# Designing a minibinder against a Rhizobium PDZ domain

The target comes from a PDZ domain-containing protein of Rhizobium, and its sequence may represent just one domain.

Target sequence: MLALATLQRLQSDSDAFGRAEGAFVGSLSDPSKASVAGLTPGDVIVSVDQKLVNSPEMVVDLARKDKNLLLLGIFRDGHVRFLVVK

The starting minibinder, 94 residues long: HRRRYSPEVREQAEAMLVMLRRGPDEFFENGRVLGEFLERRDGELGRMWDERMDQIRRSDDEDELLDFLLEILDRMASSGDFEAFVEEFERLAQ

Computed backbone of the complex, before any changes:
Amino acid sequence: MLALATLQRLQSDSDAFGRAEGAFVGSLSDPSKASVAGLTPGDVIVSVDQKLVNSPEMVVDLARKDKNLLLLGIFRDGHVRFLVVK
Amino acid sequence: HRRRYSPEVREQAEAMLVMLRRGPDEFFENGRVLGEFLERRDGELGRMWDERMDQIRRSDDEDELLDFLLEILDRMASSGDFEAFVEEFERLAQ
């Protein structure tokens, strides 16, 4: 479900580092299941299926376990949003 | 019809429905915290949430639950509490 997105580790000097751990979305194919769900470059994925994530590897591992839909928690513009990727 | 709600309200309501249906049992126990959050800001919503809490876990009527979440989020947006409610929901869902 996230196969067409690039994910990066949060850098220690970003505004999101120490406030939200997660995986930064670097680029995203358009159209893709992720882009249709509303994911955009610059988002930080902070949870997958209600499990906190702190690395791109965790996101990939959890995303592979989904059969039907993926629930993302993201941090965007200082706020949390939830996205459903189908 | 649900088109009268903003895209942000619709998006978060759908996600919250998924979270309520897939969440662990302790998420249901935390529903009282959300009821208190709502009551402080909109007493009618707080009472409606408390009344509907058990139904949310057992109901197969997704349209009824989604309509309820849409109304809550729309009212929170109107009162300037949208971001705070989403953050409280996220905190309790972890």
């Amino acid at each position: 479900m996230l196969a067409l997105a690039t994910l990066q580790r949060l850098q220690s000097d970003s505004d999101a580092f120490g406030r939200a751990e997660g995986a930064f979305v670097g680029s995203l194919s358009d159209p893709s299941k992720a882009s249709v769900a509303g994911l955009t470059p610059g988002d930080v994925i902070v949870s997958v299926d209600q499990k906190l994530v702190n690395s791109p590897e965790m996101v990939v591992d959890l995303a592979r376990k989904d059969k039907n839909l993926l629930l993302l928690g993201i941090f965007r513009d200082g706020h949390v949003r939830f996205l459903v990727v189908k | 019809h649900r088109r009268r709600y903003s895209p942000e309200v619709r998006e978060q309501a759908e996600a919250m429905l998924v979270m309520l249906r897939r969440g662990p049992d302790e998420f249901f126990e935390n529903g009282r915290v959300l009821g208190e959050f709502l009551e402080r800001r909109d007493g009618e919503l707080g009472r409606m949430w408390d009344e509907r809490m058990d139904q949310i876990r057992r109901s197969d009527d997704e349209d009824e639950l989604l309509d309820f979440l849409l109304e809550i989020l729309d009212r929170m947006a109107s009162s300037g509490d949208f971001e705070a409610f989403v953050e409280e929901f996220e905190r309790l869902a972890q």

The site centres on the target strand running from His79 to Val84, with nearby Leu69, Leu71 and Asp49. Binder helices 1 and 5 lie against it. Nothing here is measured in a laboratory: all structures are predicted, and each effect is judged by the prediction model's score for the interface.

Every substitution is in the binder. Each mutant is built on and compared with the reference, the best design so far, initially the starting sequence.

## 1. Glu11→Asn

Glu11, in helix 1, rests against target Leu83. By the score, the mutant is far inferior. Asn11 hydrogen-bonds to the backbone of target Ala37, but binder Gln12 and Phe82 both stop packing against target Arg81. The new bond apparently does not make up for the lost packing.

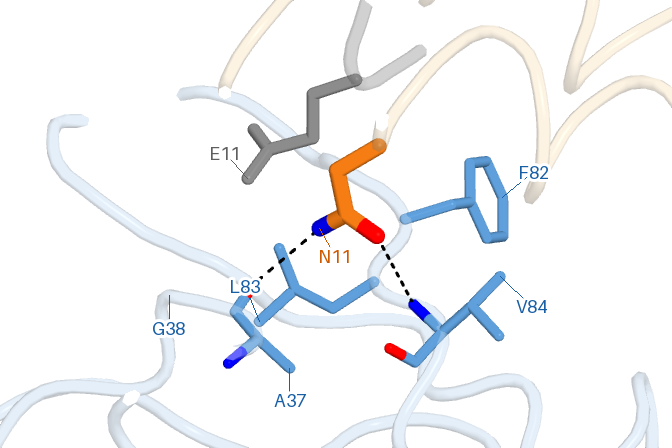
Glu11→Asn near target Ala37 and Leu83, with the old side chain gray, the new one orange and target residues blue. Throughout, dashed lines are the polar contacts of just the one model drawn; the discussion ignores those that don't recur across predictions.

## 2. Gln12→Asn and Arg22→Lys

In helix 1, Gln12 lies against target Arg81 and Phe82 and hydrogen-bonds to the latter's backbone, while Arg22 forms a salt bridge with target Asp49. This pair scores as far inferior, and the model cannot place it confidently. Both replacements keep similar chemistry but shorten the reach, and either could be responsible.

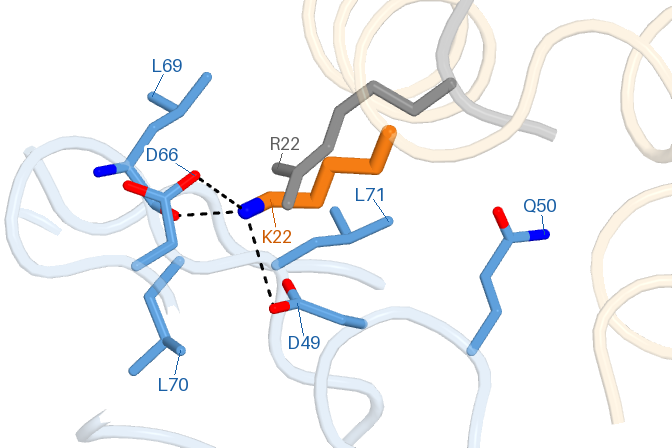
Arg22→Lys near target Asp49 and Asp66.

## 3. Phe89→His and Glu90→Gly

Both positions are in helix 5. Phe89 has no consistent target contact, whereas Glu90 sits against target Val80 and Phe82. The score rates the mutant superior, and it becomes the reference.

His89 grazes target Phe82, Gly90 grazes target Val80 and Phe82, and binder Glu87 now meets target His79, although binder Met19 and Phe82 each give up a contact. Removing a carboxylate from a nonpolar patch may help, but the two substitutions cannot be credited separately.

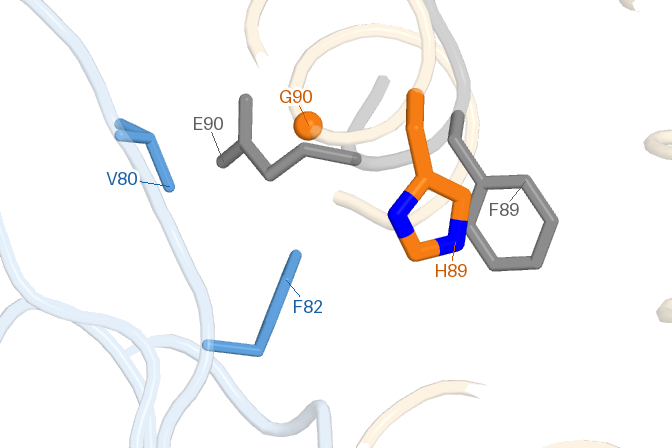
Phe89→His and Glu90→Gly beside target Val80 and Phe82.

## 4. Arg21→Pro and Gln94→Glu

Arg21, in helix 1, makes no lasting contact with the target; the terminal Gln94 leans on target Val80. The result is far inferior by the score, with no reliable placement. Proline may disrupt the helix, or the added charge may be unwelcome beside a valine.

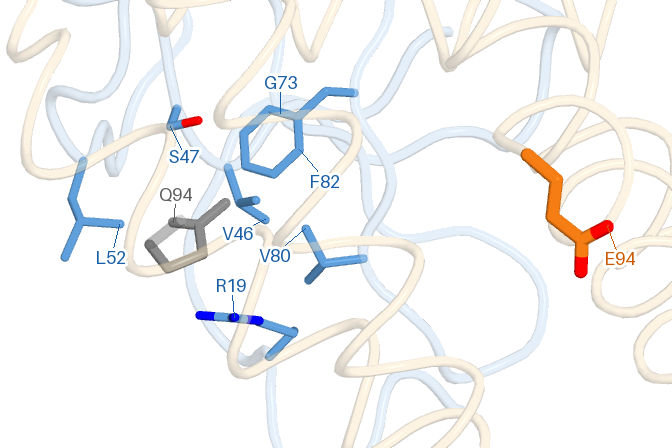
Gln94→Glu overlaid on the reference pose, near target Arg19 and Val80.

## 5. Gln12→Trp and Glu14→Gln

Gln12 touches target Arg81 and bonds to the backbone of target Phe82. Glu14, also in helix 1, lies against target Val84 and pairs with target Lys86. The score puts this mutant far below the reference, and its position on the target is uncertain. Tryptophan could be too bulky, and neutral glutamine cannot keep the salt bridge.

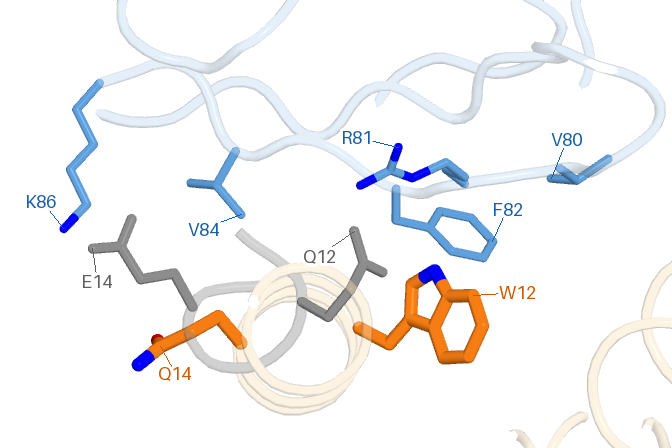
Gln12→Trp and Glu14→Gln with target Arg81, Phe82, Val84 and Lys86.

## 6. Gly90→Arg and Gln94→His

Gly90 only brushes target Val80 and Phe82, and Gln94 rests on target Val80. By the score, the combination is inferior. Arg90 reaches target Val80 and His94 moves to target Leu52. However, binder Gln12 loses its hydrogen bond, and binder Glu87 parts from target His79. The larger side chains may gain contacts by shifting their neighbours.

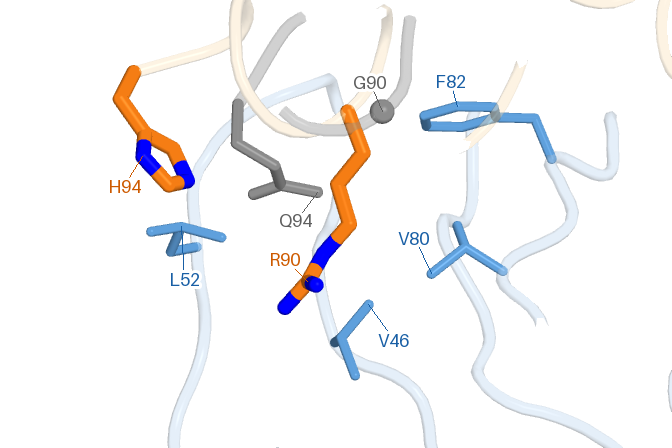
Gly90→Arg and Gln94→His near target Leu52 and Val80, with the old binder overlaid on the new pose.

## 7. Arg21→Ile and Gly90→Ala

Arg21 has no regular partner on the target, and Gly90 skims target Val80 and Phe82. The mutant proves far inferior by the score and yields no trustworthy complex. Even a methyl group might crowd position 90, but isoleucine at 21 could instead be disturbing the binder itself.

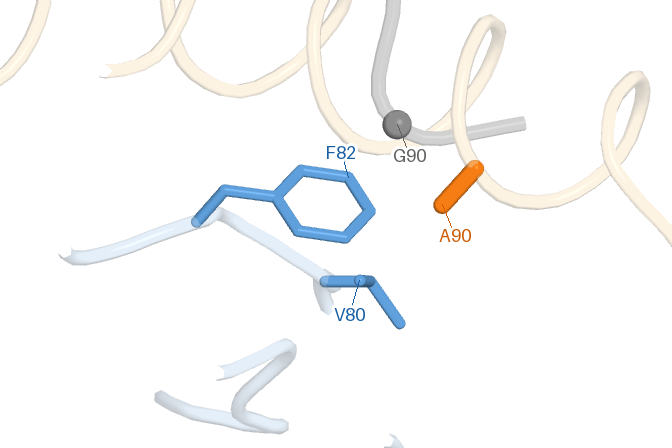
Gly90→Ala overlaid on the reference pose, beside target Val80 and Phe82.

## 8. Gln12→Thr and Arg21→Lys

Gln12 contacts target Arg81 and the backbone of target Phe82, while Arg21 holds no steady contact. The score marks the pair as far inferior, and the predicted placement is unreliable. Threonine is shorter than glutamine and less suited to a helix, making it a plausible cause, though Lys21 is not excluded.

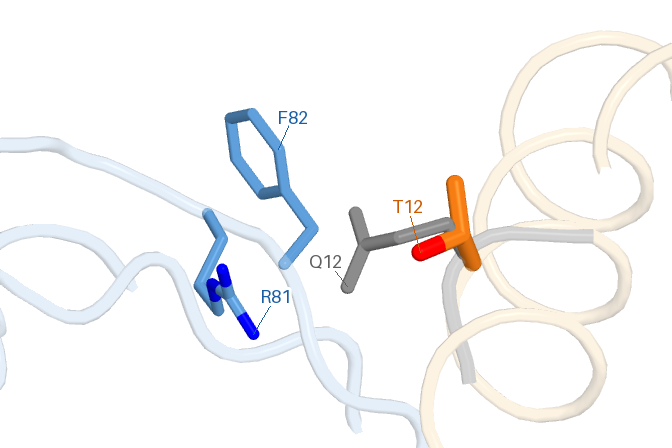
Gln12→Thr overlaid on the reference pose, beside target Arg81 and Phe82.

## 9. Ala15→Val

Ala15, in helix 1, touches only target Phe82. This mutant is superior by the score and takes over as the reference.

Val15 packs against target Phe82, Leu83 and Val84, so its additional methyl groups probably fill nonpolar space that alanine leaves empty. The gain comes even though binder Gln12 loses its hydrogen bond, which is therefore not essential here.

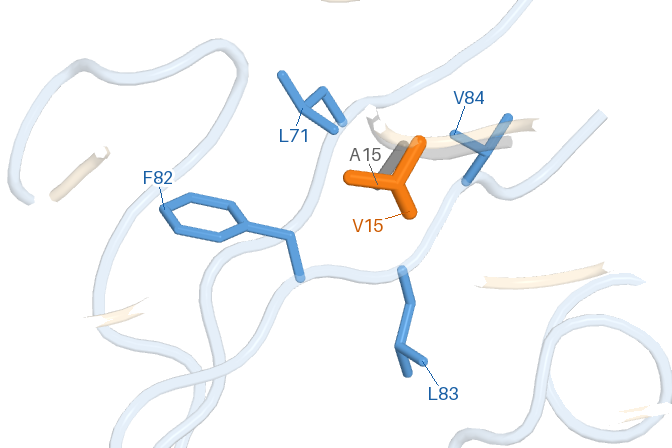
Ala15→Val among target Leu71, Phe82, Leu83 and Val84.

## 10. Glu11→Asn

In the present reference, Glu11 lightly touches target Val36 and Ala37. The score finds the substitution far inferior. Asn11 bonds to the backbone of target Phe82 and Val84 and packs against target Leu83, but the binder shifts. Despite some new packing, binder Glu83 and Val86 leave target Arg81, and binder Glu87 leaves target His79. The local gain seems to come at the expense of helix 5.

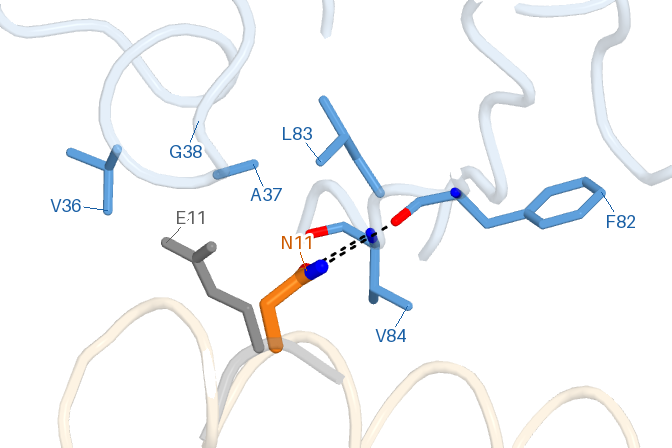
Glu11→Asn with target Ala37, Phe82, Leu83 and Val84.

## 11. Glu14→Lys and Met19→Lys

Glu14 contacts target Val84 and forms a salt bridge with target Lys86; Met19, along the same helix, covers target Leu71 and Phe82. By the score this mutant is far inferior, and no dependable pose emerges. Lys14 would face a like charge, and Lys19 would bring charge onto a hydrophobic patch. Either could suffice.

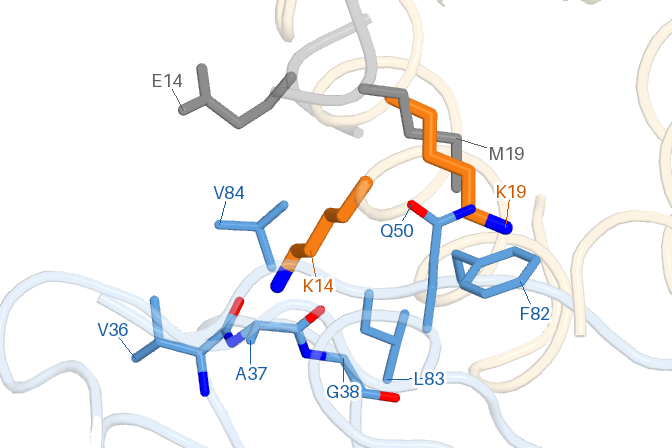
Glu14→Lys and Met19→Lys overlaid on the reference pose, near target Phe82 and Val84.

## 12. Glu11→Asn and Glu87→Gln

Glu11 grazes target Val36 and Ala37, and Glu87, in helix 5, rests on target His79. The pair ranks as far inferior by the score. Asn11 makes the same bonds as in mutant 10, the binder again shifts, and its Glu83 loses the salt bridge to target Arg81. Gln87 finds no consistent partner. Asn11 alone could account for this result.

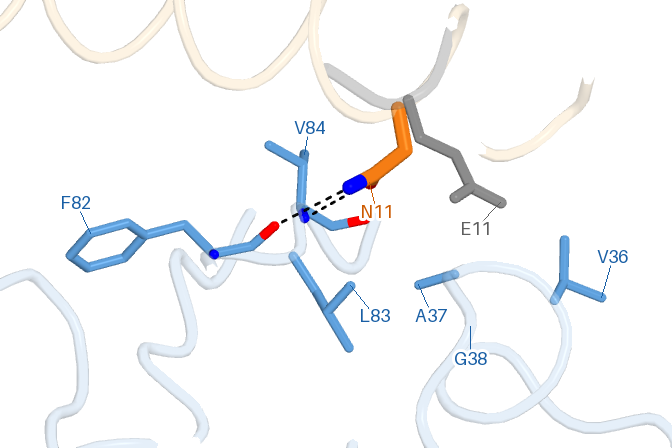
Glu11→Asn near target Val36, Phe82 and Val84.

## 13. Glu83→Tyr and Gln94→Val

Glu83, in helix 5, forms a salt bridge with target Arg81, and Gln94 lies against target Val80. The score is far inferior to that of the reference, and the model settles on no convincing complex. Losing the charge pair is a likely cost, although Val94 may contribute.

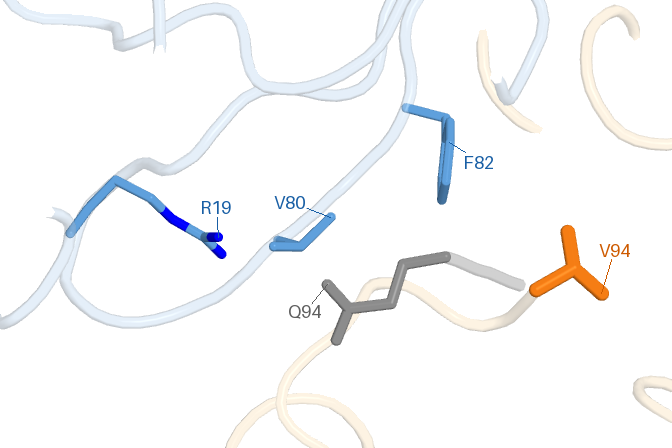
Gln94→Val overlaid on the reference pose, near target Arg19, Val80 and Phe82.

## 14. Val15→Thr and Ala93→Met

Val15 nestles against target Phe82, Leu83 and Val84. Ala93, in helix 5, touches target Phe82 and bonds through its backbone to target Gln50. This mutant scores as far inferior, without a confident placement. Threonine keeps valine's shape but puts a hydroxyl in nonpolar surroundings, and methionine may not fit where alanine does.

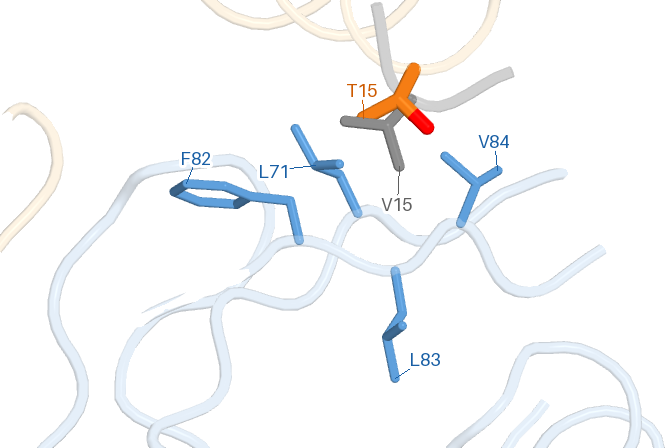
Val15→Thr among target Leu71, Phe82, Leu83 and Val84.

## 15. Glu11→Ile and Arg22→Phe

Glu11 brushes target Val36 and Ala37, while Arg22 now forms salt bridges with target Asp49 and Asp66. Judged by the score, the mutant is far inferior, and its pose remains unresolved. Phenylalanine cannot pair with either aspartate, which may explain the drop; the effect of Ile11 is not isolated.

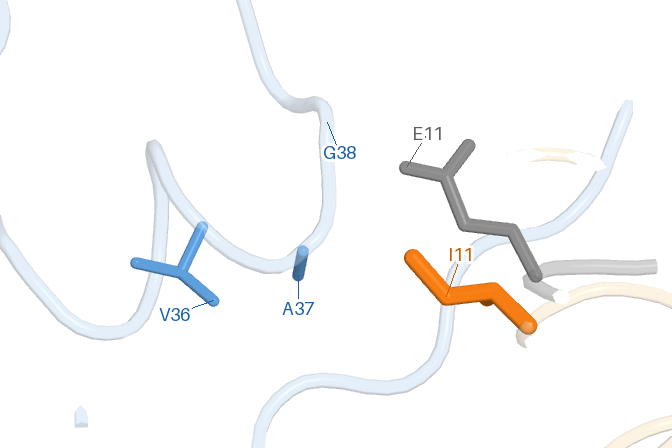
Glu11→Ile overlaid on the reference pose, near target Val36 and Ala37.

## 16. Glu11→Asn and Leu20→Ala

Glu11 makes light contact with target Val36 and Ala37, and Leu20, also in helix 1, has no stable target contact. The score ranks this mutant superior, so it is the new reference.

Asn11 packs against target Val84 and bonds to its backbone. Binder Val15 extends to target Leu71, and helix 5 keeps its hold on target Arg81 and His79, though binder Ala93 loses its hydrogen bond. Only Ala20 distinguishes this design from mutant 10, yet it stays clear of the target, so contacts do not explain the reversal. It may alter how helix 1 sits within the binder. Ala20 is never tested alone.

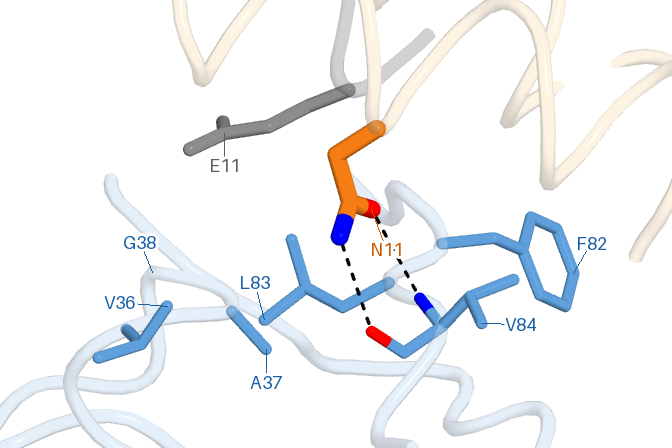
Glu11→Asn beside target Phe82, Leu83 and Val84.

## 17. Arg22→Lys

Arg22 bridges target Asp49 and Asp66. The mutant is inferior by the score. Lys22 keeps both salt bridges and binder Ala93 regains its bond to target Gln50, but binder Asn11 loses hold of target Val84. Charge alone seems insufficient: arginine's longer, broader side chain may position helix 1 better.

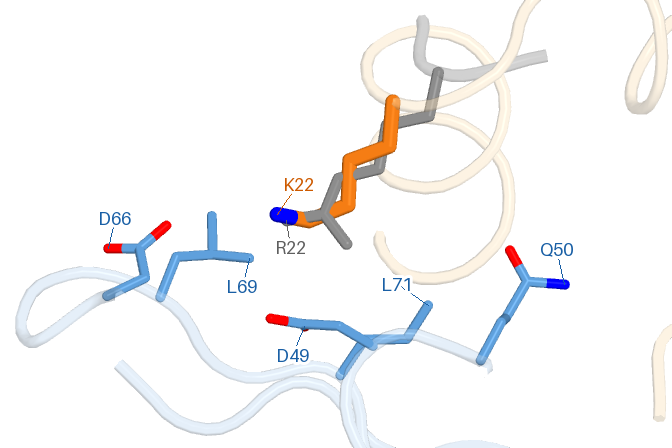
Arg22→Lys facing target Asp49 and Asp66.

## What this target wants from a binder

The best design is mutant 16, carrying Glu11→Asn, Ala15→Val, Leu20→Ala, Phe89→His and Glu90→Gly. It is far superior to the start by the score, and its interface is predicted with confidence.

Final sequence: HRRRYSPEVRNQAEVMLVMARRGPDEFFENGRVLGEFLERRDGELGRMWDERMDQIRRSDDEDELLDFLLEILDRMASSGDFEAFVEEHGRLAQ

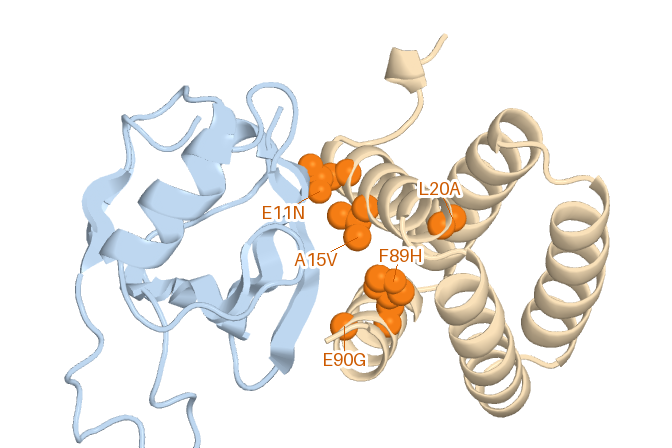
The final complex, with the target pale blue, the binder pale orange and the changed side chains as orange spheres.

The predictions favor a nonpolar centre. Binder Val15 covers target Leu71, Phe82, Leu83 and Val84, and is the only substitution shown to help by itself. Binder Val18, Met19 and Ala93 extend this patch over target Leu69, Leu71 and Phe82.

Around it, they favor complementary charges: binder Glu14 for target Lys86, binder Glu83 for target Arg81, and arginine rather than lysine at binder position 22 for target Asp49 and Asp66. Binder Val86 and Glu87 rest on target Arg81 and His79, while binder Gln94 packs against target Val80 and bonds to target Arg19. Asn11 suits the backbone of target Val84, but is favored only alongside Ala20.

The predictions argue against polar side chains at binder positions 15 and 19, removing the charge pairs, and adding bulk at 90 or 93. Every replacement of Gln12 or Arg21 also fares badly. These warnings come from paired substitutions and are therefore tentative. Above all, the predictions disfavor new hydrogen bonds that come with the other helix losing its place.